# Designing a minibinder against ribosomal protein S1

The target is small subunit ribosomal protein S1 from *Sinosporangium album*, possibly just one domain of it. The binding site consists mainly of strands, with adjoining loops and a short helical stretch.

Target sequence: MVKKRKSETVIEFLGTLEPGQVRQGVVTSIERFGVFVDLGGADGLVNAAELTWRHFDDWSEIVEVGQEVVVMVLDVDLDRERLSLSLKALQADPLVEIARTRLGDVVTGPVTRVVPFGAFVAVAEGVEGLIHVSHFPMGRLPAEGRSLTFRIREINLIHRRVRLDLVQVNGQRH

Starting binder, 65 residues: DIEEEMEEYSKMLTILTKMEKFYKRILKKAKDEEEREKVKKILRILDALQSKAIQKLIKLWEEQQ

Here is the predicted structure of the unmutated complex.
Amino acid sequence: MVKKRKSETVIEFLGTLEPGQVRQGVVTSIERFGVFVDLGGADGLVNAAELTWRHFDDWSEIVEVGQEVVVMVLDVDLDRERLSLSLKALQADPLVEIARTRLGDVVTGPVTRVVPFGAFVAVAEGVEGLIHVSHFPMGRLPAEGRSLTFRIREINLIHRRVRLDLVQVNGQRH
Amino acid sequence: DIEEEMEEYSKMLTILTKMEKFYKRILKKAKDEEEREKVKKILRILDALQSKAIQKLIKLWEEQQ
Repeated sequence: MVKKRKSETVIEFLGTLEPGQVRQGVVTSIERFGVFVDLGGADGLVNAAELTWRHFDDWSEIVEVGQEVVVMVLDVDLDRERLSLSLKALQADPLVEIARTRLGDVVTGPVTRVVPFGAFVAVAEGVEGLIHVSHFPMGRLPAEGRSLTFRIREINLIHRRVRLDLVQVNGQRH
Repeated sequence: DIEEEMEEYSKMLTILTKMEKFYKRILKKAKDEEEREKVKKILRILDALQSKAIQKLIKLWEEQQ
């Protein structure tokens, strides 16, 4: 039985991968900059931007160590022995879904964050839109979490922007 | 600077919103089809200006973050 050095075996496995391939793997660790996934011959990294379309505050909301996942190979760097992966690439883009079915619709959702020029609002899971401050009575921005009713006025799929018209500020009831 | 530019675009959007409300009110009252078409053209121009200003405003905000 001939034993190979660990590094040489990893390089050999990486050489079998191509960008765009879909592979199964197991989450081995969770770090602030991303999630490592073992493909059976090497670990790859799913960085923060490649985990999911939706906003999250904590990695544990998305994955856990030992979880079986399906990933797409983004890039293989043999010189640096790096394997870049995506979970997001295999998920439906929620903005495309909203664009196909909900443009012009009146929707209710909470304020997700307030900025000097307006309020961002949850249109759907993974989709935020902006209501400019000029839509609010007396220019008074609502508090974060406030329920609003709004119309989806415009969607830009290239810039990933959703423009909203305020219909009403709702009473806050949980 | 970026903060000044953002403020200018936000002020522009406030003006455009007021103009849109004004012309929508005119459209509601107008009965002559030629007048209605002129107002609709103005509203389309206002909408295009609002779209560009919003995109620019959000882009500037993101660059600041």

The site has a hydrophobic patch (Val115, Phe117, Phe120, Leu130), a polar edge (His132, Ser134) and a charged region where Arg153, Arg161 and Arg163 lie near Glu154. The binder meets it with two helices.

All structures here are modeled, so every effect on binding is a prediction rather than a measurement. Each mutant is built from, and compared with, the reference: the best design so far, initially the starting binder.

## The polar edge and its neighbors

The predicted binding call for Lys21→Val + Gln50→Phe is a loss. Binder Lys21 only grazes target Ser134, and valine finds no lasting contact. On helix 2, Gln50 hydrogen-bonds to target Arg153 and Arg163, whereas phenylalanine rests against His132 and Arg163. Trading hydrogen bonds for packing may be the cost, though the mutations are not tested separately.

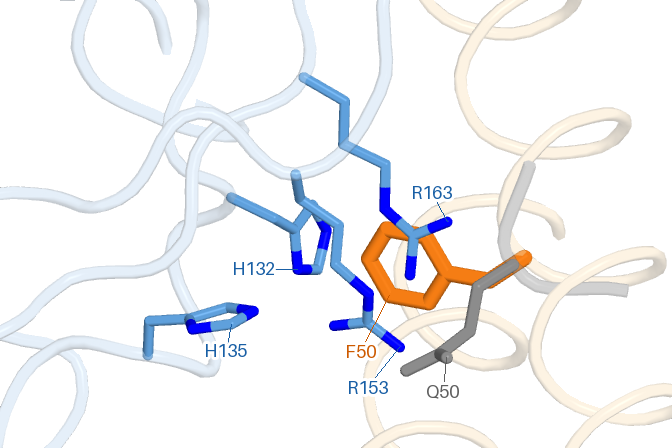
Gln50→Phe beside target His132, Arg153 and Arg163, with the old side chain gray, the new one orange and target residues blue. Each close-up shows one of several predicted models, with close polar atoms joined by dashes; the text follows the consensus of the predictions, so the two can differ.

In the model, Ser10→Ala seems strongly unfavorable to binding. The serine, on helix 1, hydrogen-bonds to target His132, and without it no reliable binding pose emerges. Alanine lacks only the hydroxyl, which suggests that this bond helps locate the helix.

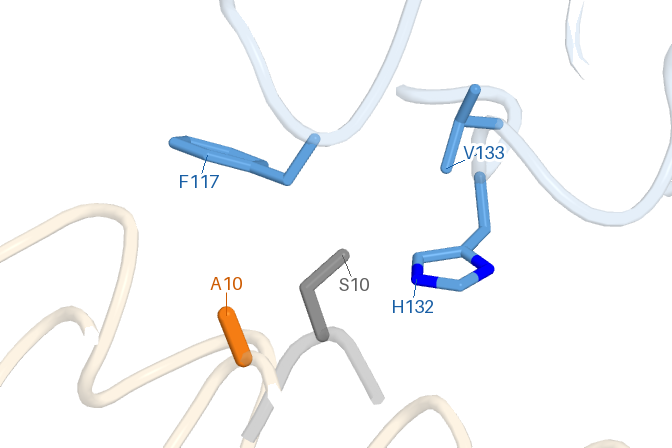
Ser10→Ala with target Phe117, His132 and Val133.

Introduced one turn along, Thr14→Gln is a predicted setback. Threonine packs against target Ser134, while the longer glutamine leaves it and merely brushes His132. A compact side chain appears to fit better here.

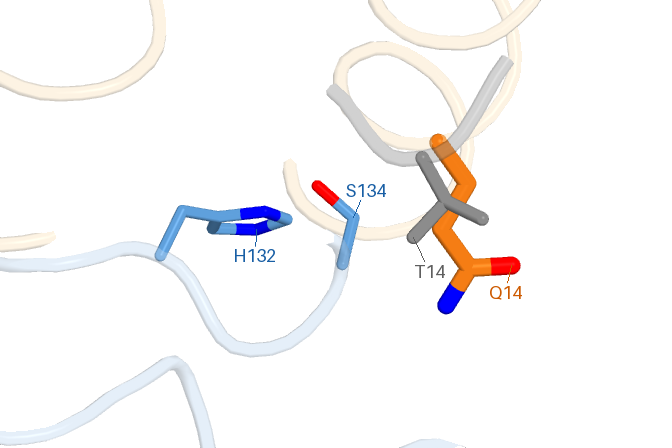
Thr14→Gln with target His132 and Ser134.

## The hydrophobic patch and the arginines beside it

For Met6→Leu + Ile58→Ala, the computed call is a loss. Leu6 keeps methionine's contact with target Phe117. On helix 2, Ile58 touches target Leu130 and Arg161, but alanine reaches only Arg161. The lost hydrophobic contact is a plausible cause, although Leu6 may contribute.

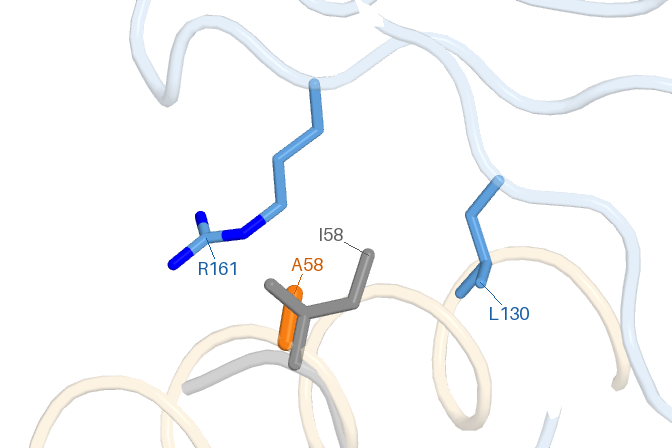
Ile58→Ala with target Leu130 and Arg161.

Placed in the reference, Leu57→Met appears unfavorable to predicted binding. Both helix 2 side chains lie against target Phe117, so the contacts do not explain the difference.

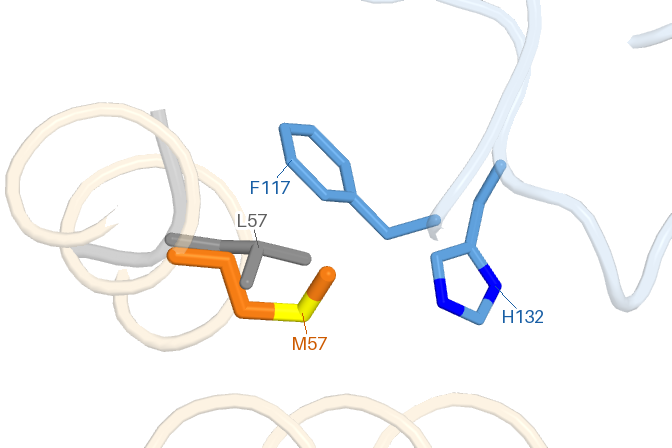
Leu57→Met with target Phe117 and His132.

Gln50→Tyr + Trp61→Met is expected to be a severe setback, and the model cannot place this mutant with confidence. The mutations remove both the glutamine that bonds to target Arg153 and Arg163 and the broad indole ring covering Val115, Pro116 and Phe117. Either change could be responsible.

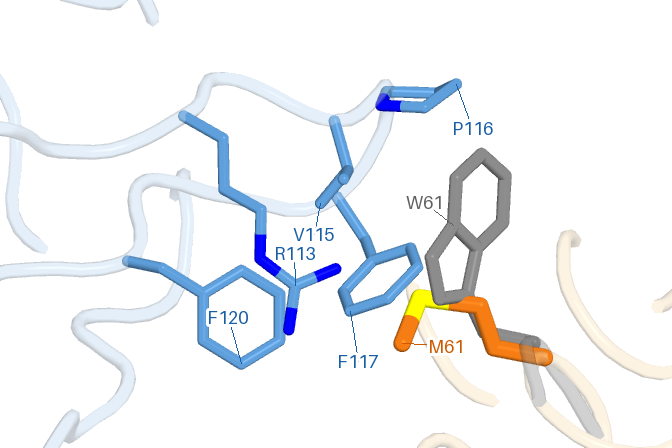
Trp61→Met, laid onto the reference pose, with target Arg113, Val115, Pro116, Phe117 and Phe120.

The modeled call for Glu20→Arg is a loss. This helix 1 glutamate forms a salt bridge with target Arg153. Arginine pairs with target Asp165 instead, but brings its positive charge close to Arg153, which also loses its bond to binder Gln50. The new bridge apparently cannot compensate.

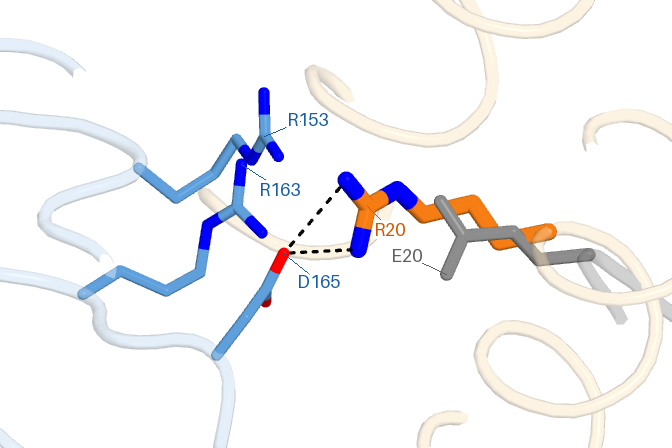
Glu20→Arg with target Arg153, Arg163 and Asp165.

## The middle of helix 2

Gln55→Tyr + Ile58→Leu seems favorable to binding in the model. Gln55 scarcely reaches target Asn156 and His159, whereas the tyrosine ring settles against His159. Leu58 retains the contacts with target Leu130 and Arg161 and adds Phe117 and Phe120. Binder Ser10 also gains a backbone hydrogen bond to His132. Fuller packing probably explains the gain, and both mutations enter the reference.

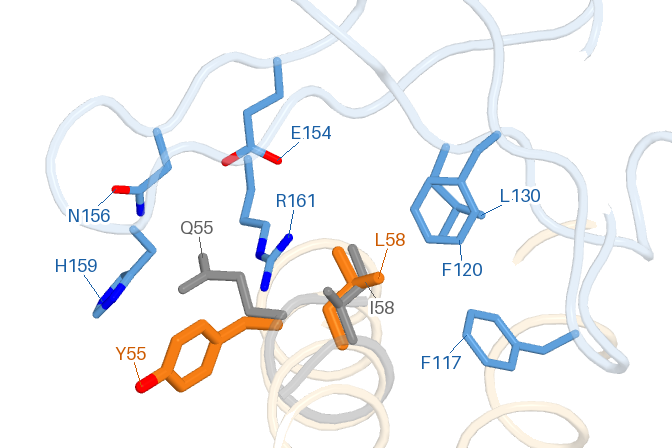
Gln55→Tyr + Ile58→Leu with target Phe117, Phe120, Leu130, His159 and Arg161.

Introduced into this new reference, the reversion Leu58→Ile is a predicted setback. Contact with target Phe117 and Phe120 disappears, and binder Tyr55 shifts from His159 toward Glu154 and Asn156. This mutant isolates a contribution from Leu58. The two residues are isomers, so shape probably matters: leucine branches farther from the backbone, which may let it reach the aromatic rings.

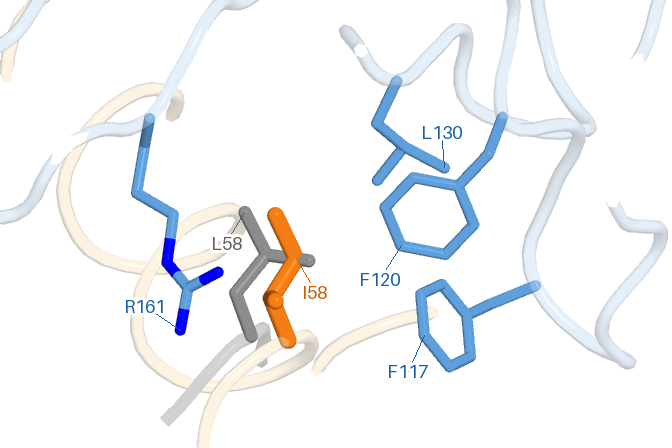
Leu58→Ile with target Phe117, Phe120, Leu130 and Arg161.

The computed call for Ile54→Phe is a gain. Isoleucine packs against target Arg163, and the larger ring extends to Leu130 and Val162 as well. Binder Tyr55 adds a hydrogen bond to Glu154 and packs against it and Asn156, although Gln50 releases Arg163. The ring likely fills spare room between hydrophobic side chains and the arginine. Phe54 joins the reference.

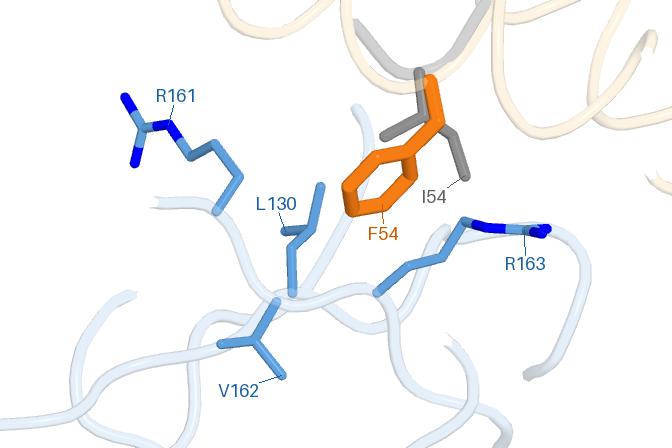
Ile54→Phe with target Leu130, Arg161, Val162 and Arg163.

## Around target Phe117 and Arg161

It seems that Met6→Leu + Leu57→Phe is highly unfavorable to predicted binding. Both original residues touch target Phe117; Phe57 still does, but Leu6 has no stable contact. Binder Ser10 loses its backbone bond to His132, and Leu58 loses Phe120. The pair may disturb how both helices sit, though the blame cannot be divided.

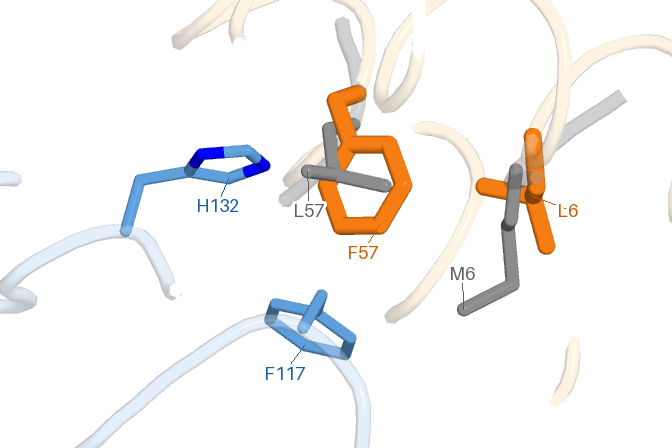
Met6→Leu + Leu57→Phe with target Phe117 and His132.

Near the end of helix 2, Glu62→Asp is a neutral change in the model. The shorter acid keeps the salt bridge to target Arg161 but no longer packs against it, and binder Trp61 loses touch with Phe120. These losses appear tolerable.

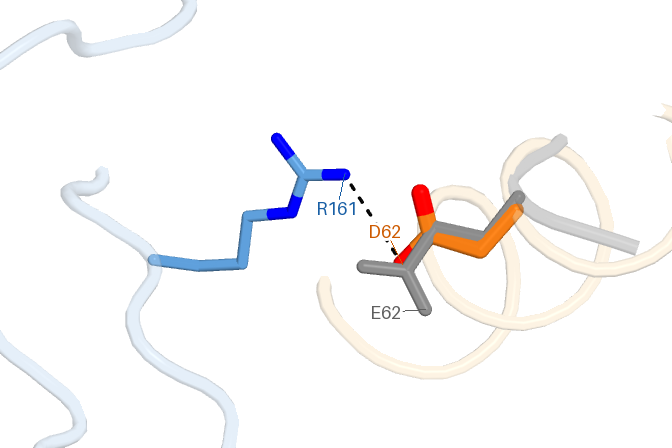
Glu62→Asp with target Arg161.

For Glu62→Arg, the predicted call is essentially no change. The salt bridge disappears, and the new arginine hardly meets target Arg161. That bridge therefore seems to add little, perhaps because water competes for charges at the rim of an interface. The reference keeps Glu62.

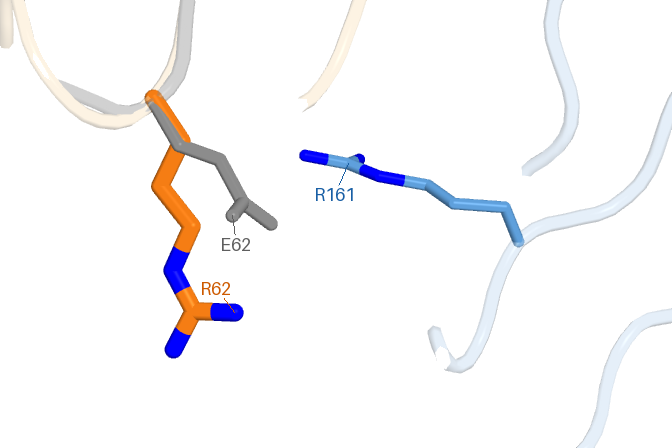
Glu62→Arg with target Arg161.

## Across the charged region

Asp47→Asn + Tyr55→His appears inconsequential for modeled binding. On helix 2, Asn47 replaces salt bridges to target Arg153 and Arg163 with hydrogen bonds. His55 keeps the bond to Glu154 and adds a backbone bond to Arg161, but gives up tyrosine's packing on Glu154, Asn156 and His159. Each may be an adequate substitute, or their effects may cancel. Neither is retained.

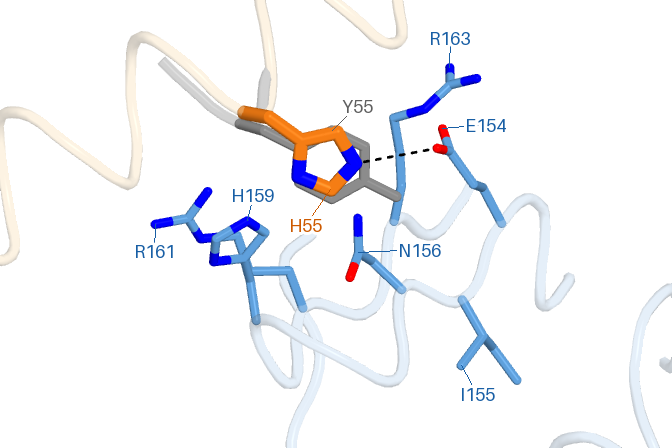
Tyr55→His with target Glu154, Asn156, His159 and Arg161.

Introduced together, Gln50→Glu + Phe54→Gln are a predicted setback. Glu50 turns a hydrogen bond to target Arg153 into salt bridges with Arg153 and Arg163. Gln54 still touches Leu130 and Arg163 but loses Val162, and binder Tyr55 leaves Glu154 and Asn156. Losing the ring is the likelier cause, given its earlier benefit, but Glu50 is not tested alone.

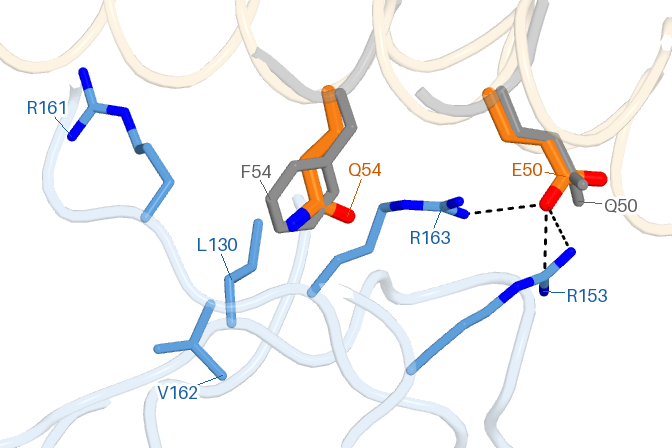
Gln50→Glu + Phe54→Gln with target Leu130, Arg153, Val162 and Arg163.

The computed call for Glu20→Lys + Leu58→Ala is a loss. Lys20 replaces the salt bridge to target Arg153 with a positive charge near both Arg153 and Arg163. Ala58 keeps Arg161 but abandons Phe117, Phe120 and Leu130. Repulsion and lost packing could both contribute, in line with earlier mutants at these positions.

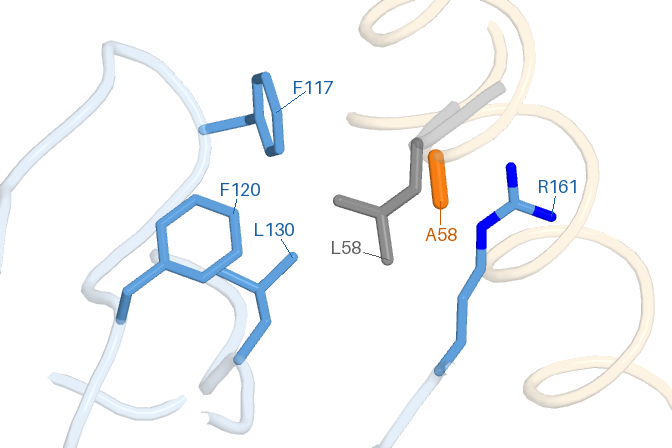
Leu58→Ala with target Phe117, Phe120, Leu130 and Arg161.

Placed in the reference, Gln50→Asn seems to make little difference to predicted binding. The shorter amide hydrogen-bonds to target Arg163 instead of Arg153, while binder Asp47 comes near the like-charged Glu154. Either arginine appears to be an acceptable partner, and Gln50 stays.

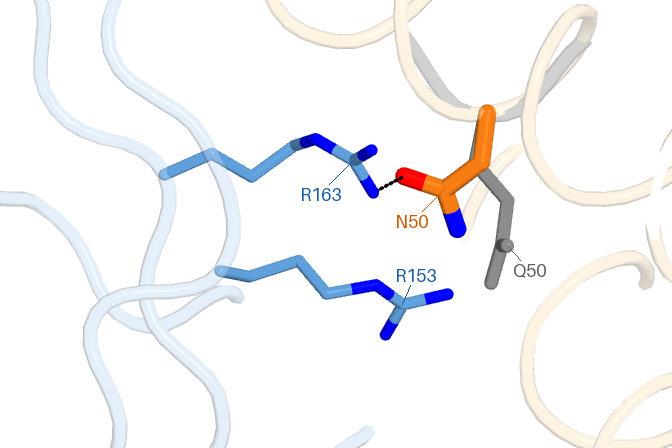
Gln50→Asn with target Arg153 and Arg163.

Leu13→Thr + Glu62→Arg is expected to be a setback for binding. On helix 1, the smaller, more polar threonine still packs against target His132. Arg62 puts a like charge beside its former partner Arg161, and binder Tyr55 loses His159. Since Glu62→Arg alone is neutral, suspicion falls on Thr13, although the arginine sits differently in this mutant.

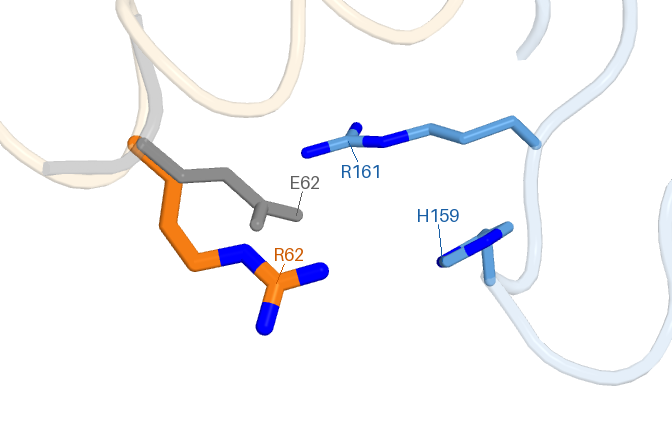
Glu62→Arg with target His159 and Arg161.

## The whole interface

The best design carries Ile54→Phe + Gln55→Tyr + Ile58→Leu, all on helix 2. It is predicted to bind far better than the starting binder, and its interface is modeled with confidence.

Final binder: DIEEEMEEYSKMLTILTKMEKFYKRILKKAKDEEEREKVKKILRILDALQSKAFYKLLKLWEEQQ

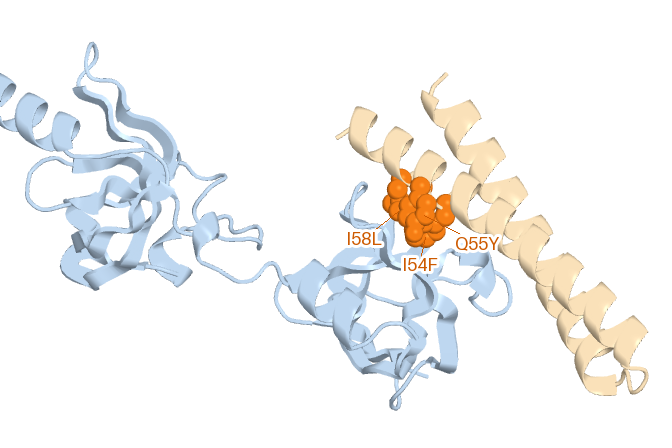
The final complex, with the target pale blue, the binder pale orange and the side chains that differ from the start as orange spheres.

The predictions favor close hydrophobic packing from the middle of helix 2: an aromatic ring at binder position 54 against target Leu130, Val162 and Arg163, and leucine at 58 reaching Phe117 and Phe120. Around Phe117 they favor keeping binder Leu57 and, less certainly, Met6 and Trp61. Tyrosine at 55 fits along target Glu154, Asn156 and His159, though its own benefit is not isolated and histidine may serve.

On helix 1, the models prefer a hydroxyl at 10 for target His132, probably leucine at 13, compact threonine at 14 for Ser134, and an acid at 20 for Arg153. Binder positions 47 and 50 suit hydrogen-bond acceptors facing Arg153 and Arg163, while 62 tolerates either charge when changed alone.

The predictions argue against removing the Ser10 hydroxyl, placing a positive charge at 20, or using isoleucine or alanine at 58. Aromatic rings at 50 and 57 are also suspect, though they appear only alongside other mutations.